# A nanobody against a bacterial polymerase beta nucleotidyltransferase domain

The target is a polymerase beta nucleotidyltransferase domain-containing protein from Bacteria.

Target sequence: MNSVQNEPLLILEKLKKLNLYKVILFGSFAYGQPDKDSDVDLIVITDDTYFPKNYQEKSDLYLKVSDKLTDMAGKIPIDLIVYTKSMYEQFVQAGSLFSREISENGVVLYEKDHEGMAGQSQ

Starting nanobody, numbered like the target sequentially from the first residue shown: QVQLVESGGGLVQAGGSLRLSCAASGFTDSIIRMAWYRQAPGKEREWVAAIDVLSGYIRYADSVKGRFTISRDNAKNTVYLQMNSLKPEDTAVYYCNVLLLLPGFRMEEYWGQGTQVTVSA

Co-folded model of the target and the binder:
Amino acid sequence: MNSVQNEPLLILEKLKKLNLYKVILFGSFAYGQPDKDSDVDLIVITDDTYFPKNYQEKSDLYLKVSDKLTDMAGKIPIDLIVYTKSMYEQFVQAGSLFSREISENGVVLYEKDHEGMAGQSQ
Amino acid sequence: QVQLVESGGGLVQAGGSLRLSCAASGFTDSIIRMAWYRQAPGKEREWVAAIDVLSGYIRYADSVKGRFTISRDNAKNTVYLQMNSLKPEDTAVYYCNVLLLLPGFRMEEYWGQGTQVTVSA
Repeated sequence: MNSVQNEPLLILEKLKKLNLYKVILFGSFAYGQPDKDSDVDLIVITDDTYFPKNYQEKSDLYLKVSDKLTDMAGKIPIDLIVYTKSMYEQFVQAGSLFSREISENGVVLYEKDHEGMAGQSQ
Repeated sequence: QVQLVESGGGLVQAGGSLRLSCAASGFTDSIIRMAWYRQAPGKEREWVAAIDVLSGYIRYADSVKGRFTISRDNAKNTVYLQMNSLKPEDTAVYYCNVLLLLPGFRMEEYWGQGTQVTVSA
């Protein structure tokens, strides 16, 4: 790792092959002072409108995203949360302290259909 | 909380075969993916093969397709890597890797200690 600030962008590059709605960086890389051993904390939101019905569907959702990151396993510690768009909407509606932290302070690394206006639609 | 024990490494001539095993113990009911990685001297660790525990979906790195086969014993939480037509460039320490999906949607990753595979010309 030659630059701590490059890790989230390297991860995003691998994820762009997926059908994504949004990718949000949080934790020390977003609002703290990350070091070499800090996790890159990400919420990856797929552009899907379903809720996983059982453990297998939850597993499949996570693995779809994690499988794009196999080249990075063991090199960069990643703390990964995976939602469908429907799950993310429910997460925001719940209004928890964490969901408010994400909505207010998260760094949006990618957002579908807002690339020309990304800085305005966070 | 998960322990992984690899075995089956050794020295083999080019063109030969080896079968690696990795036995998982501990909180194994939460394992959702088992995989093999390898690391050659002076190189970064690279992914080799993976199998999804629930669906059985299997995938391989391009460099090993057609030569290596990953499989799993469902009853024993043991993953295997059958390596055929071995080449000197397959020389590496081979690592077992598992992903767990824990309550609260927590994901944990565990690594074995590795087993040496050496392929002589």

Structures and binding effects alike were computed by a structure prediction model; none was measured in the laboratory.

## CDR1 and the edge of CDR3

The first variant combined Asp29Ser in CDR1 with Glu109Gln near the end of CDR3. Together, the mutations were predicted to stabilize the complex with the target, so both were carried forward into the working design, the best one so far. The contacts at the two sites hardly explain this. Residue 29 had no lasting contact with the target as aspartate or as serine, and residue 109 only grazed the target's Ala73 in either form. Elsewhere, the binder's Ser30 now packed against the target's Tyr55, and its Arg33 gained a hydrogen bond to Ser66. In exchange, the binder's Leu101 lost a backbone hydrogen bond to Tyr55, and its Trp111 lost its packing on Ala73. Both mutations removed a negative charge, which may suit a target surface that includes Asp67, but the share of each is unknown.

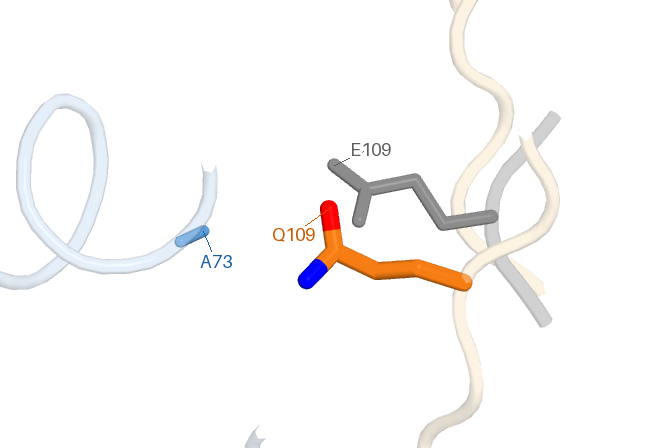
Glu109Gln beside the target's Ala73, with the old side chain in gray, the new one in orange and the target's residues in blue. Here and below, any dashes link polar atoms that lie close in one sampled model; some don't hold up in repeat predictions, and the text doesn't count them.

The next variant carried Ile32Met and Arg33Glu, neighbors in CDR1. With both engineered into the binder, the target was predicted to find it a far looser partner, and the working design stayed as it was. Before the change, Ile32 packed against the target's Tyr55, Tyr62 and Leu63. Arg33 lay against Leu63, hydrogen-bonded to Ser66 and formed a salt bridge with Asp67. The model found no reliable placement for the variant, so its new contacts cannot be read. A likely reason is charge: glutamate at position 33 would face Asp67 with a like charge where arginine had an opposite one. The pairing leaves the effect of Ile32Met open.

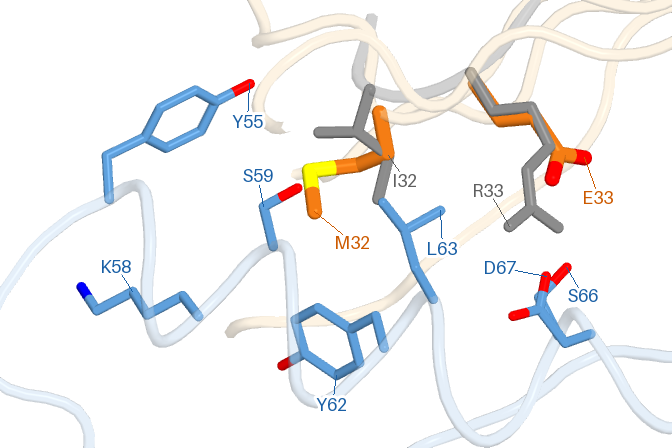
Ile32Met and Arg33Glu, with the variant laid onto the earlier design's pose, near the target's Tyr55, Tyr62, Leu63, Ser66 and Asp67.

Ile31Arg and Arg33Glu came next, again in CDR1. Built from the working design, this variant was predicted to be by far the weaker binder toward the target, and it was set aside. Ile31 had only brushed the target's Tyr55, whereas Arg33 held the contacts with Leu63, Ser66 and Asp67 just described. Once more no dependable pose emerged. The loss of the charge pairing with Asp67 is again the plausible explanation, although the new arginine at position 31 could also have contributed.

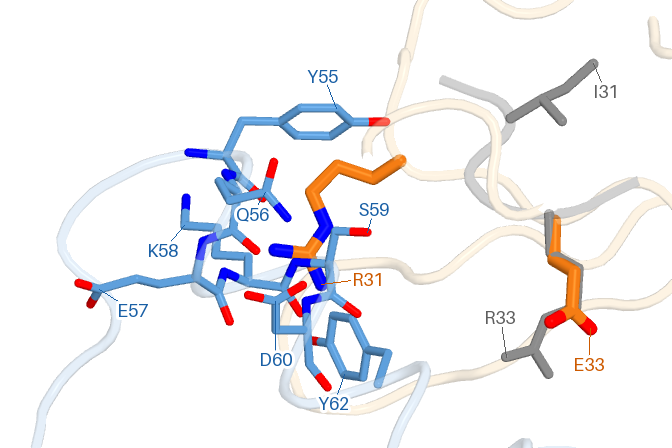
Ile31Arg and Arg33Glu, with the variant laid onto the earlier design's pose, near target residues including Tyr55, Lys58, Ser59 and Tyr62.

Another variant joined Ile32Leu in CDR1 to Arg106Pro in CDR3. It seemed, by prediction, to bind the target far less strongly than the working design, which was kept. Ile32 had its packing on the target's Tyr55, Tyr62 and Leu63; Arg106 made a backbone hydrogen bond to Tyr62 and packed against Ile81. No trustworthy pose was obtained to show what replaced them. Leucine is close to isoleucine in size and polarity, so the stiff proline may be the more disruptive change, but the variant does not separate the two.

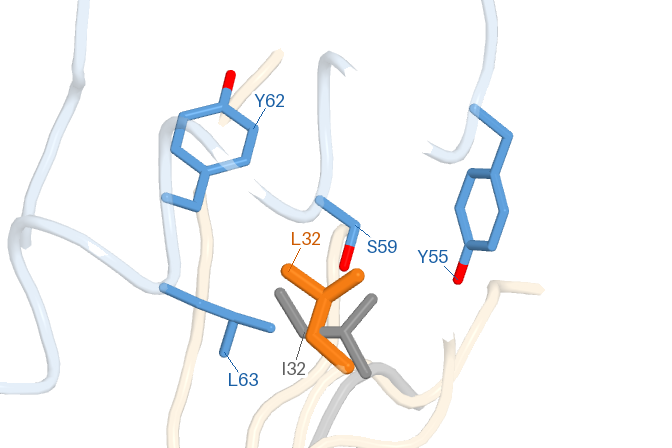
Ile32Leu, with the variant laid onto the earlier design's pose, near the target's Tyr55, Ser59, Tyr62 and Leu63.

## The CDR2 tip and the CDR3 loop

Leu54Asp, at the tip of CDR2, was tested with Arg106Leu in CDR3. With these mutations, the binder was expected to bind less tightly, and neither was kept. Leu54 had packed against the target's Tyr55 and Gln56; Asp54 merely skimmed them. Arg106 had its backbone hydrogen bond to Tyr62 and its packing on Ile81, while Leu106 kept no lasting contact. A small charged side chain probably replaces leucine poorly against the ring of Tyr55, but the losses at position 106 may matter as much.

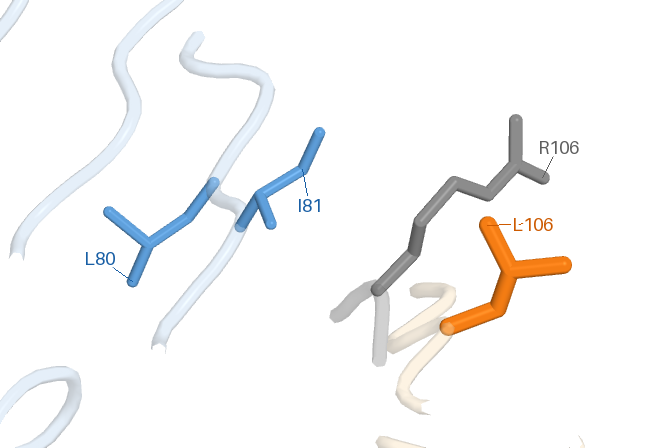
Arg106Leu near the target's Leu80 and Ile81.

The following variant held two CDR3 mutations, Leu102Gly and Phe105Tyr. They were predicted to stabilize the complex with the target, and both entered the working design. Position 102 had no lasting contact before or after. Phe105 had packed against the target's Met87 and made backbone hydrogen bonds to Tyr62 and Val82. Tyr105 gave up the one to Tyr62 but kept the one to Val82, and its side chain now packed against Lys58 and Tyr83 as well as Met87. This broader packing may account for the gain, though a contribution from the glycine cannot be excluded.

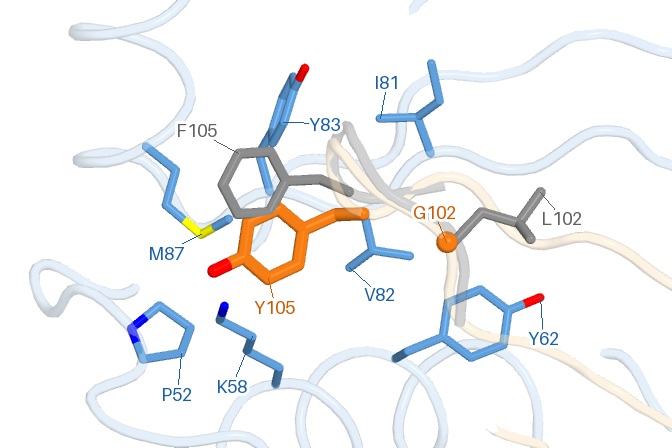
Phe105Tyr and Leu102Gly near target residues including Lys58, Tyr62, Val82, Tyr83 and Met87.

Leu101Phe and Gly104Asp, also in CDR3, were then introduced. If they were engineered into this binder, the target was predicted to find it a looser partner, and the working design did not change. The contacts do not explain the result. Phe101 packed against the target's Tyr55, Lys58 and Tyr62 just as Leu101 had, and position 104 lightly touched Ile81 and Tyr83 in both forms. There were even small additions elsewhere, with the binder's Arg59 packing against Asp67 and its Arg106 against Phe26.

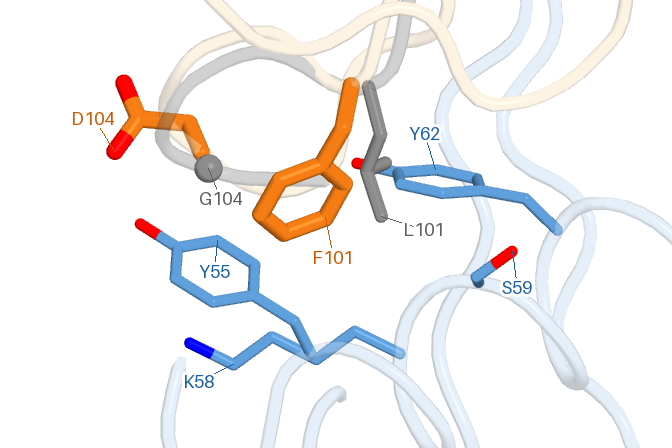
Leu101Phe and Gly104Asp near the target's Tyr55, Lys58, Ser59 and Tyr62.

Leu101Trp was next combined with Met107Glu, still within CDR3. This variant, built from the working design, was predicted to be much the weaker binder toward the target, and it was dropped. Trp101 kept the packing on the target's Tyr55 and Lys58 but lost Tyr62. Met107 had packed against Tyr62 and Leu80 and shared a backbone hydrogen bond with Leu80; Glu107 retained only Tyr62. The disturbance spread: the binder's Tyr105 lost its packing on Lys58 and its backbone hydrogen bond with Val82, and its Asp52 came near the like-charged Asp60. A charged glutamate probably suits the nonpolar neighborhood of Leu80 badly, but the bulky tryptophan may share the blame.

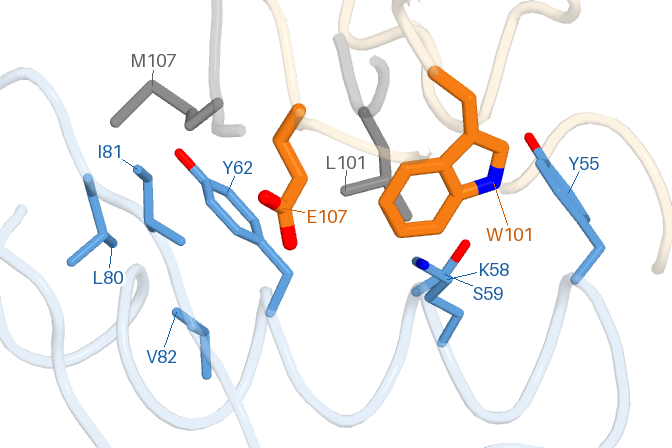
Met107Glu and Leu101Trp near target residues including Tyr55, Lys58, Tyr62, Leu80 and Val82.

## CDR1 in combination with the other loops

Ile32Glu and Arg33Thr returned to the heart of CDR1. The variant seemed, in the model, to bind the target far less strongly than the working design, which remained in place. There, Ile32 packed against the target's Tyr55 and Leu63, and Arg33 packed against Leu63 while holding its salt bridge with Asp67. The variant gave no dependable pose. Its chemistry offers a likely reason: glutamate puts a charge where a nonpolar side chain had been, and uncharged threonine cannot pair with Asp67.

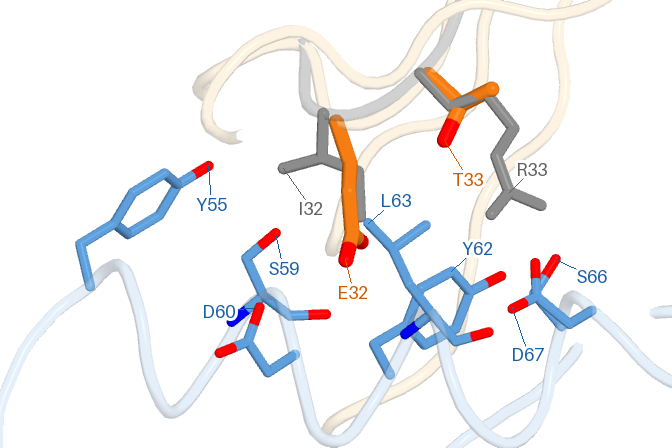
Ile32Glu and Arg33Thr, with the variant laid onto the earlier design's pose, near target residues including Tyr55, Tyr62, Leu63, Ser66 and Asp67.

Ile32Ser was paired with Tyr105Glu, linking CDR1 and CDR3. With these changes, the binder was expected to bind far less tightly, and they were not retained. Ser32 hydrogen-bonded to the target's Ser59 in place of the isoleucine's packing on Tyr55 and Leu63. Glu105 formed a salt bridge with Lys58 but lost the packing on Tyr83 and Met87 and the backbone hydrogen bond with Val82. The binder also sat differently on the target, so the comparison is only approximate. The new polar contacts probably did not make up for the lost nonpolar packing.

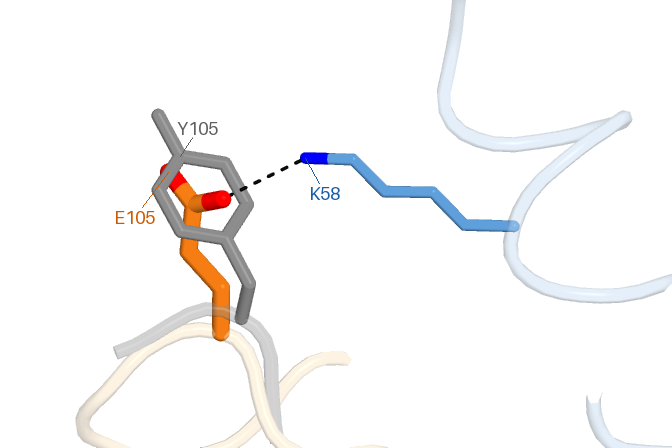
Tyr105Glu near the target's Lys58, with the old binder laid onto the new pose.

Ile32Met then appeared with Met107Lys in CDR3. The pair was predicted to destabilize the complex with the target severely, and the working design was left alone. It had Ile32 against the target's Tyr55 and Leu63, and Met107 against Tyr62 and Leu80 with a backbone hydrogen bond to Leu80. No convincing pose replaced that arrangement. Lysine, like the glutamate tried earlier at position 107, brings a charge to a largely nonpolar spot, which may be part of the problem.

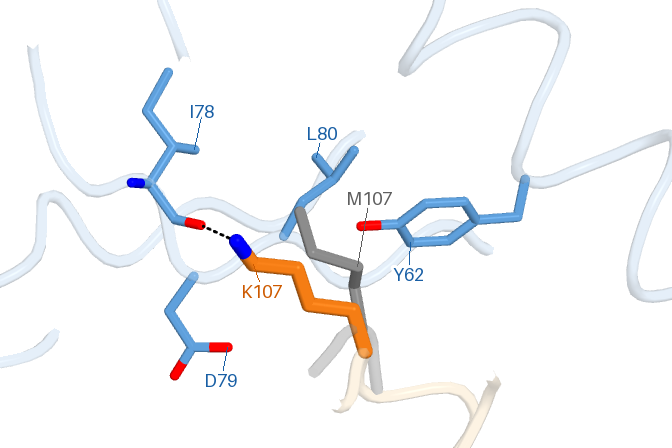
Met107Lys near the target's Tyr62, Ile78, Asp79 and Leu80.

Ile32Phe and Leu54Tyr placed larger aromatic side chains in CDR1 and CDR2. If both were engineered into this binder, the target was predicted to find it a far looser partner, so neither was adopted. Ile32 had packed against the target's Tyr55 and Leu63, and Leu54 against Tyr55 and Gln56. The model could not place the variant with confidence. The added bulk may not fit around Tyr55, but which ring caused more trouble is unresolved.

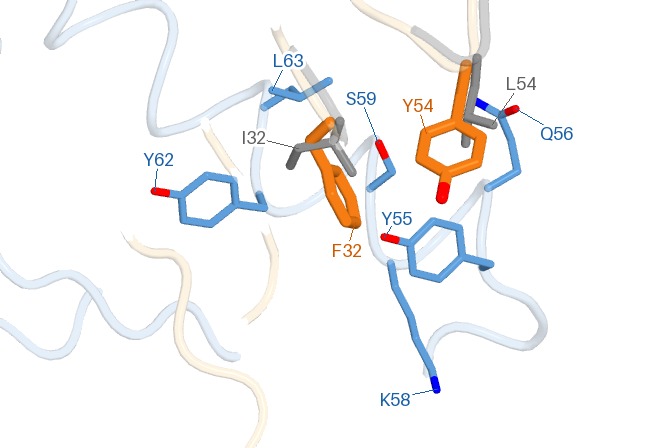
Ile32Phe and Leu54Tyr, with the variant laid onto the earlier design's pose, near target residues including Tyr55, Gln56, Tyr62 and Leu63.

## CDR3 against the target's Leu61, Val82 and Met87

Tyr105Leu and Met107Ala changed two CDR3 positions at once. Toward the target, this variant of the working design was predicted to be the stronger binder, and both mutations were carried forward. Leu105 packed against the target's Lys58, Leu61, Val82 and Met87 and kept the backbone hydrogen bond with Val82. Ala107 still met Tyr62 but gave up both contacts with Leu80. Nearby, the binder's Arg33 gained a hydrogen bond to Thr70 and its Arg45 a backbone hydrogen bond to Lys75, while its Glu44 lost a salt bridge with Lys75. Leucine's nonpolar side chain probably suits Leu61, Val82 and Met87, though the alanine may also have helped.

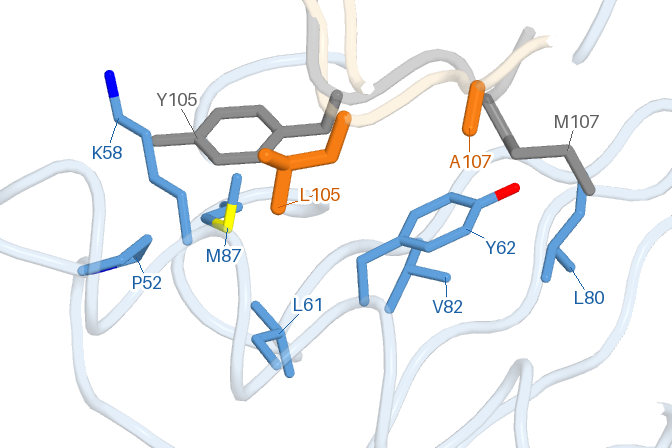
Tyr105Leu and Met107Ala near target residues including Lys58, Leu61, Tyr62, Val82 and Met87.

Ser30His in CDR1 and Ser55Lys in CDR2 were tested together. The variant seemed, by prediction, to bind the target about as strongly as the working design, and it was not carried forward. His30 preserved the backbone hydrogen bond to the target's Tyr55 and the packing against it. Ser55 had only skimmed Gln56, whereas Lys55 packed against Asp60 and formed a salt bridge with it. That new charge pair brought no predicted gain, perhaps because pulling charged groups away from water has its own cost.

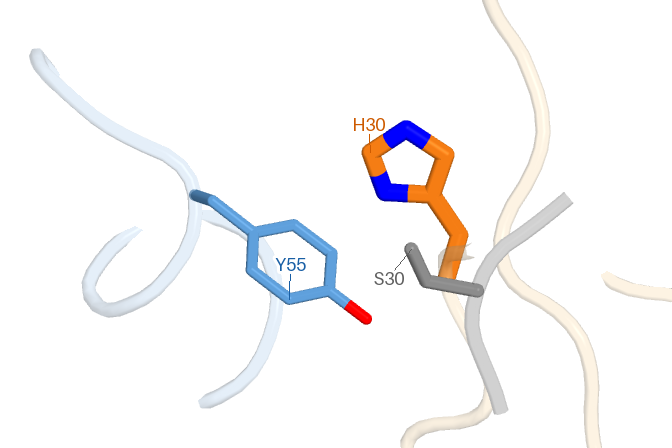
Ser30His near the target's Tyr55.

Leu105Glu and Ala107Leu revisited the same two CDR3 positions. With them, the binder was expected to bind far less tightly, and the working design was retained. Glu105 formed a salt bridge and a backbone hydrogen bond with the target's Lys58 but lost the packing on Leu61, Val82 and Met87. Leu107 packed against Lys58 and Tyr62. The binder shifted on the target, and both Ser30 and Ile32 lost their contacts with Tyr55. As with the earlier glutamate at position 105, pairing with Lys58 probably did not repay the lost nonpolar packing; the role of Leu107 is unclear.

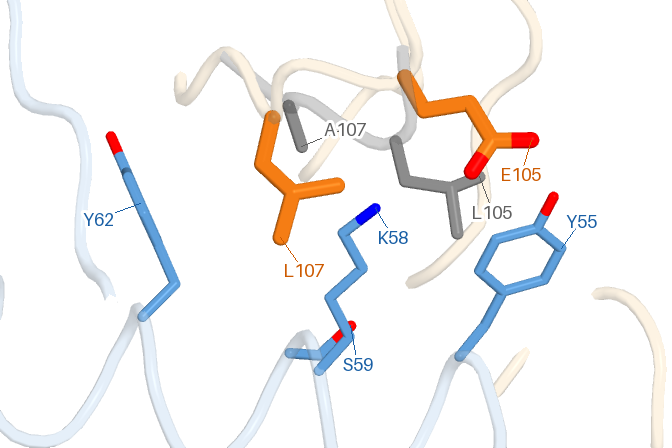
Leu105Glu and Ala107Leu near the target's Tyr55, Lys58, Ser59 and Tyr62, with the old binder laid onto the new pose.

## CDR2 away from the contact surface

Val53Tyr and Ile58Thr altered two CDR2 residues. They were predicted to leave the complex with the target essentially unchanged, and they were not adopted. Neither position had a lasting contact with the target before or after, which fits the flat result. The one recorded loss was the hydrogen bond from the binder's Arg33 to Ser66.

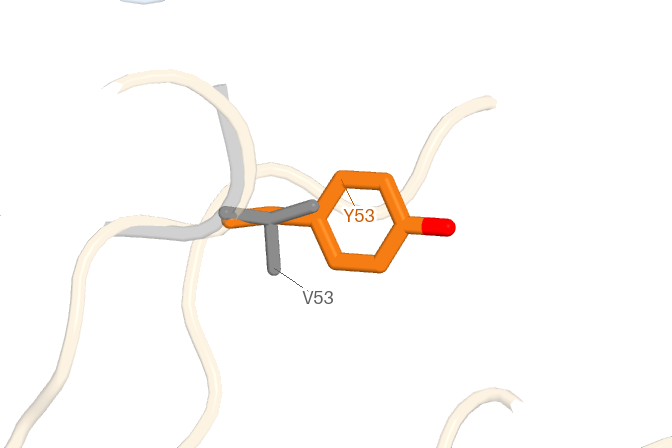
Val53Tyr, with no target residue close enough to be drawn.

## What this target wants from a binder

The best design overall was therefore the one carrying Asp29Ser, Leu102Gly, Phe105Leu, Met107Ala and Glu109Gln, predicted to bind far better than the starting nanobody.

Final sequence: QVQLVESGGGLVQAGGSLRLSCAASGFTSSIIRMAWYRQAPGKEREWVAAIDVLSGYIRYADSVKGRFTISRDNAKNTVYLQMNSLKPEDTAVYYCNVLLLGPGLRAEQYWGQGTQVTVSA

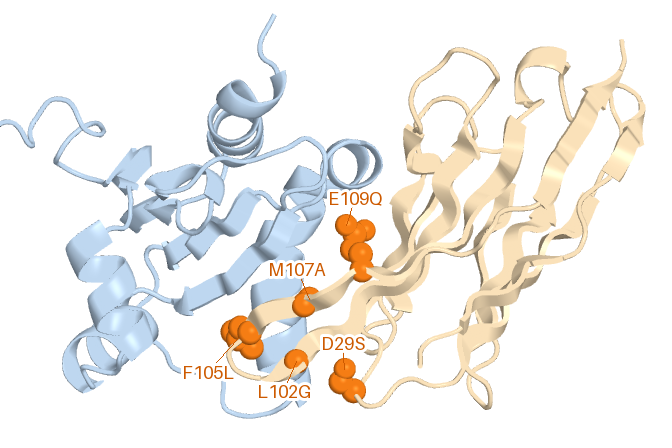
The whole final complex, with the target in pale blue, the binder in pale orange and the side chains that differ from the start as orange spheres.

The predictions favor a nonpolar core flanked by a well-placed positive charge. At position 32, isoleucine met the target's Tyr55 and Leu63, and every variant that replaced it, with methionine, leucine, phenylalanine, serine or glutamate, fared far worse. Arg33 answered Asp67, and the variants with glutamate or threonine there also failed badly. These mutations always came with another, so the case for each residue is strong but not isolated.

In CDR3, position 105 favors a nonpolar side chain that can reach Leu61, Val82 and Met87; glutamate there accompanied large losses twice, despite its salt bridge with Lys58. Position 107 accepted alanine, while variants with glutamate, lysine or leucine did poorly, each alongside another change. Leu101, Leu54 and Arg106 are best kept, since every variant that altered them was predicted to be weaker.

Positions 30, 53, 55 and 58 appear more permissive, at least for the changes tried. At the edges, removing the negative charges at 29 and 109 was favorable as a pair. The main things to avoid are charge in the nonpolar core, negative charge facing Asp67, and the assumption that a new salt bridge will pay for lost packing.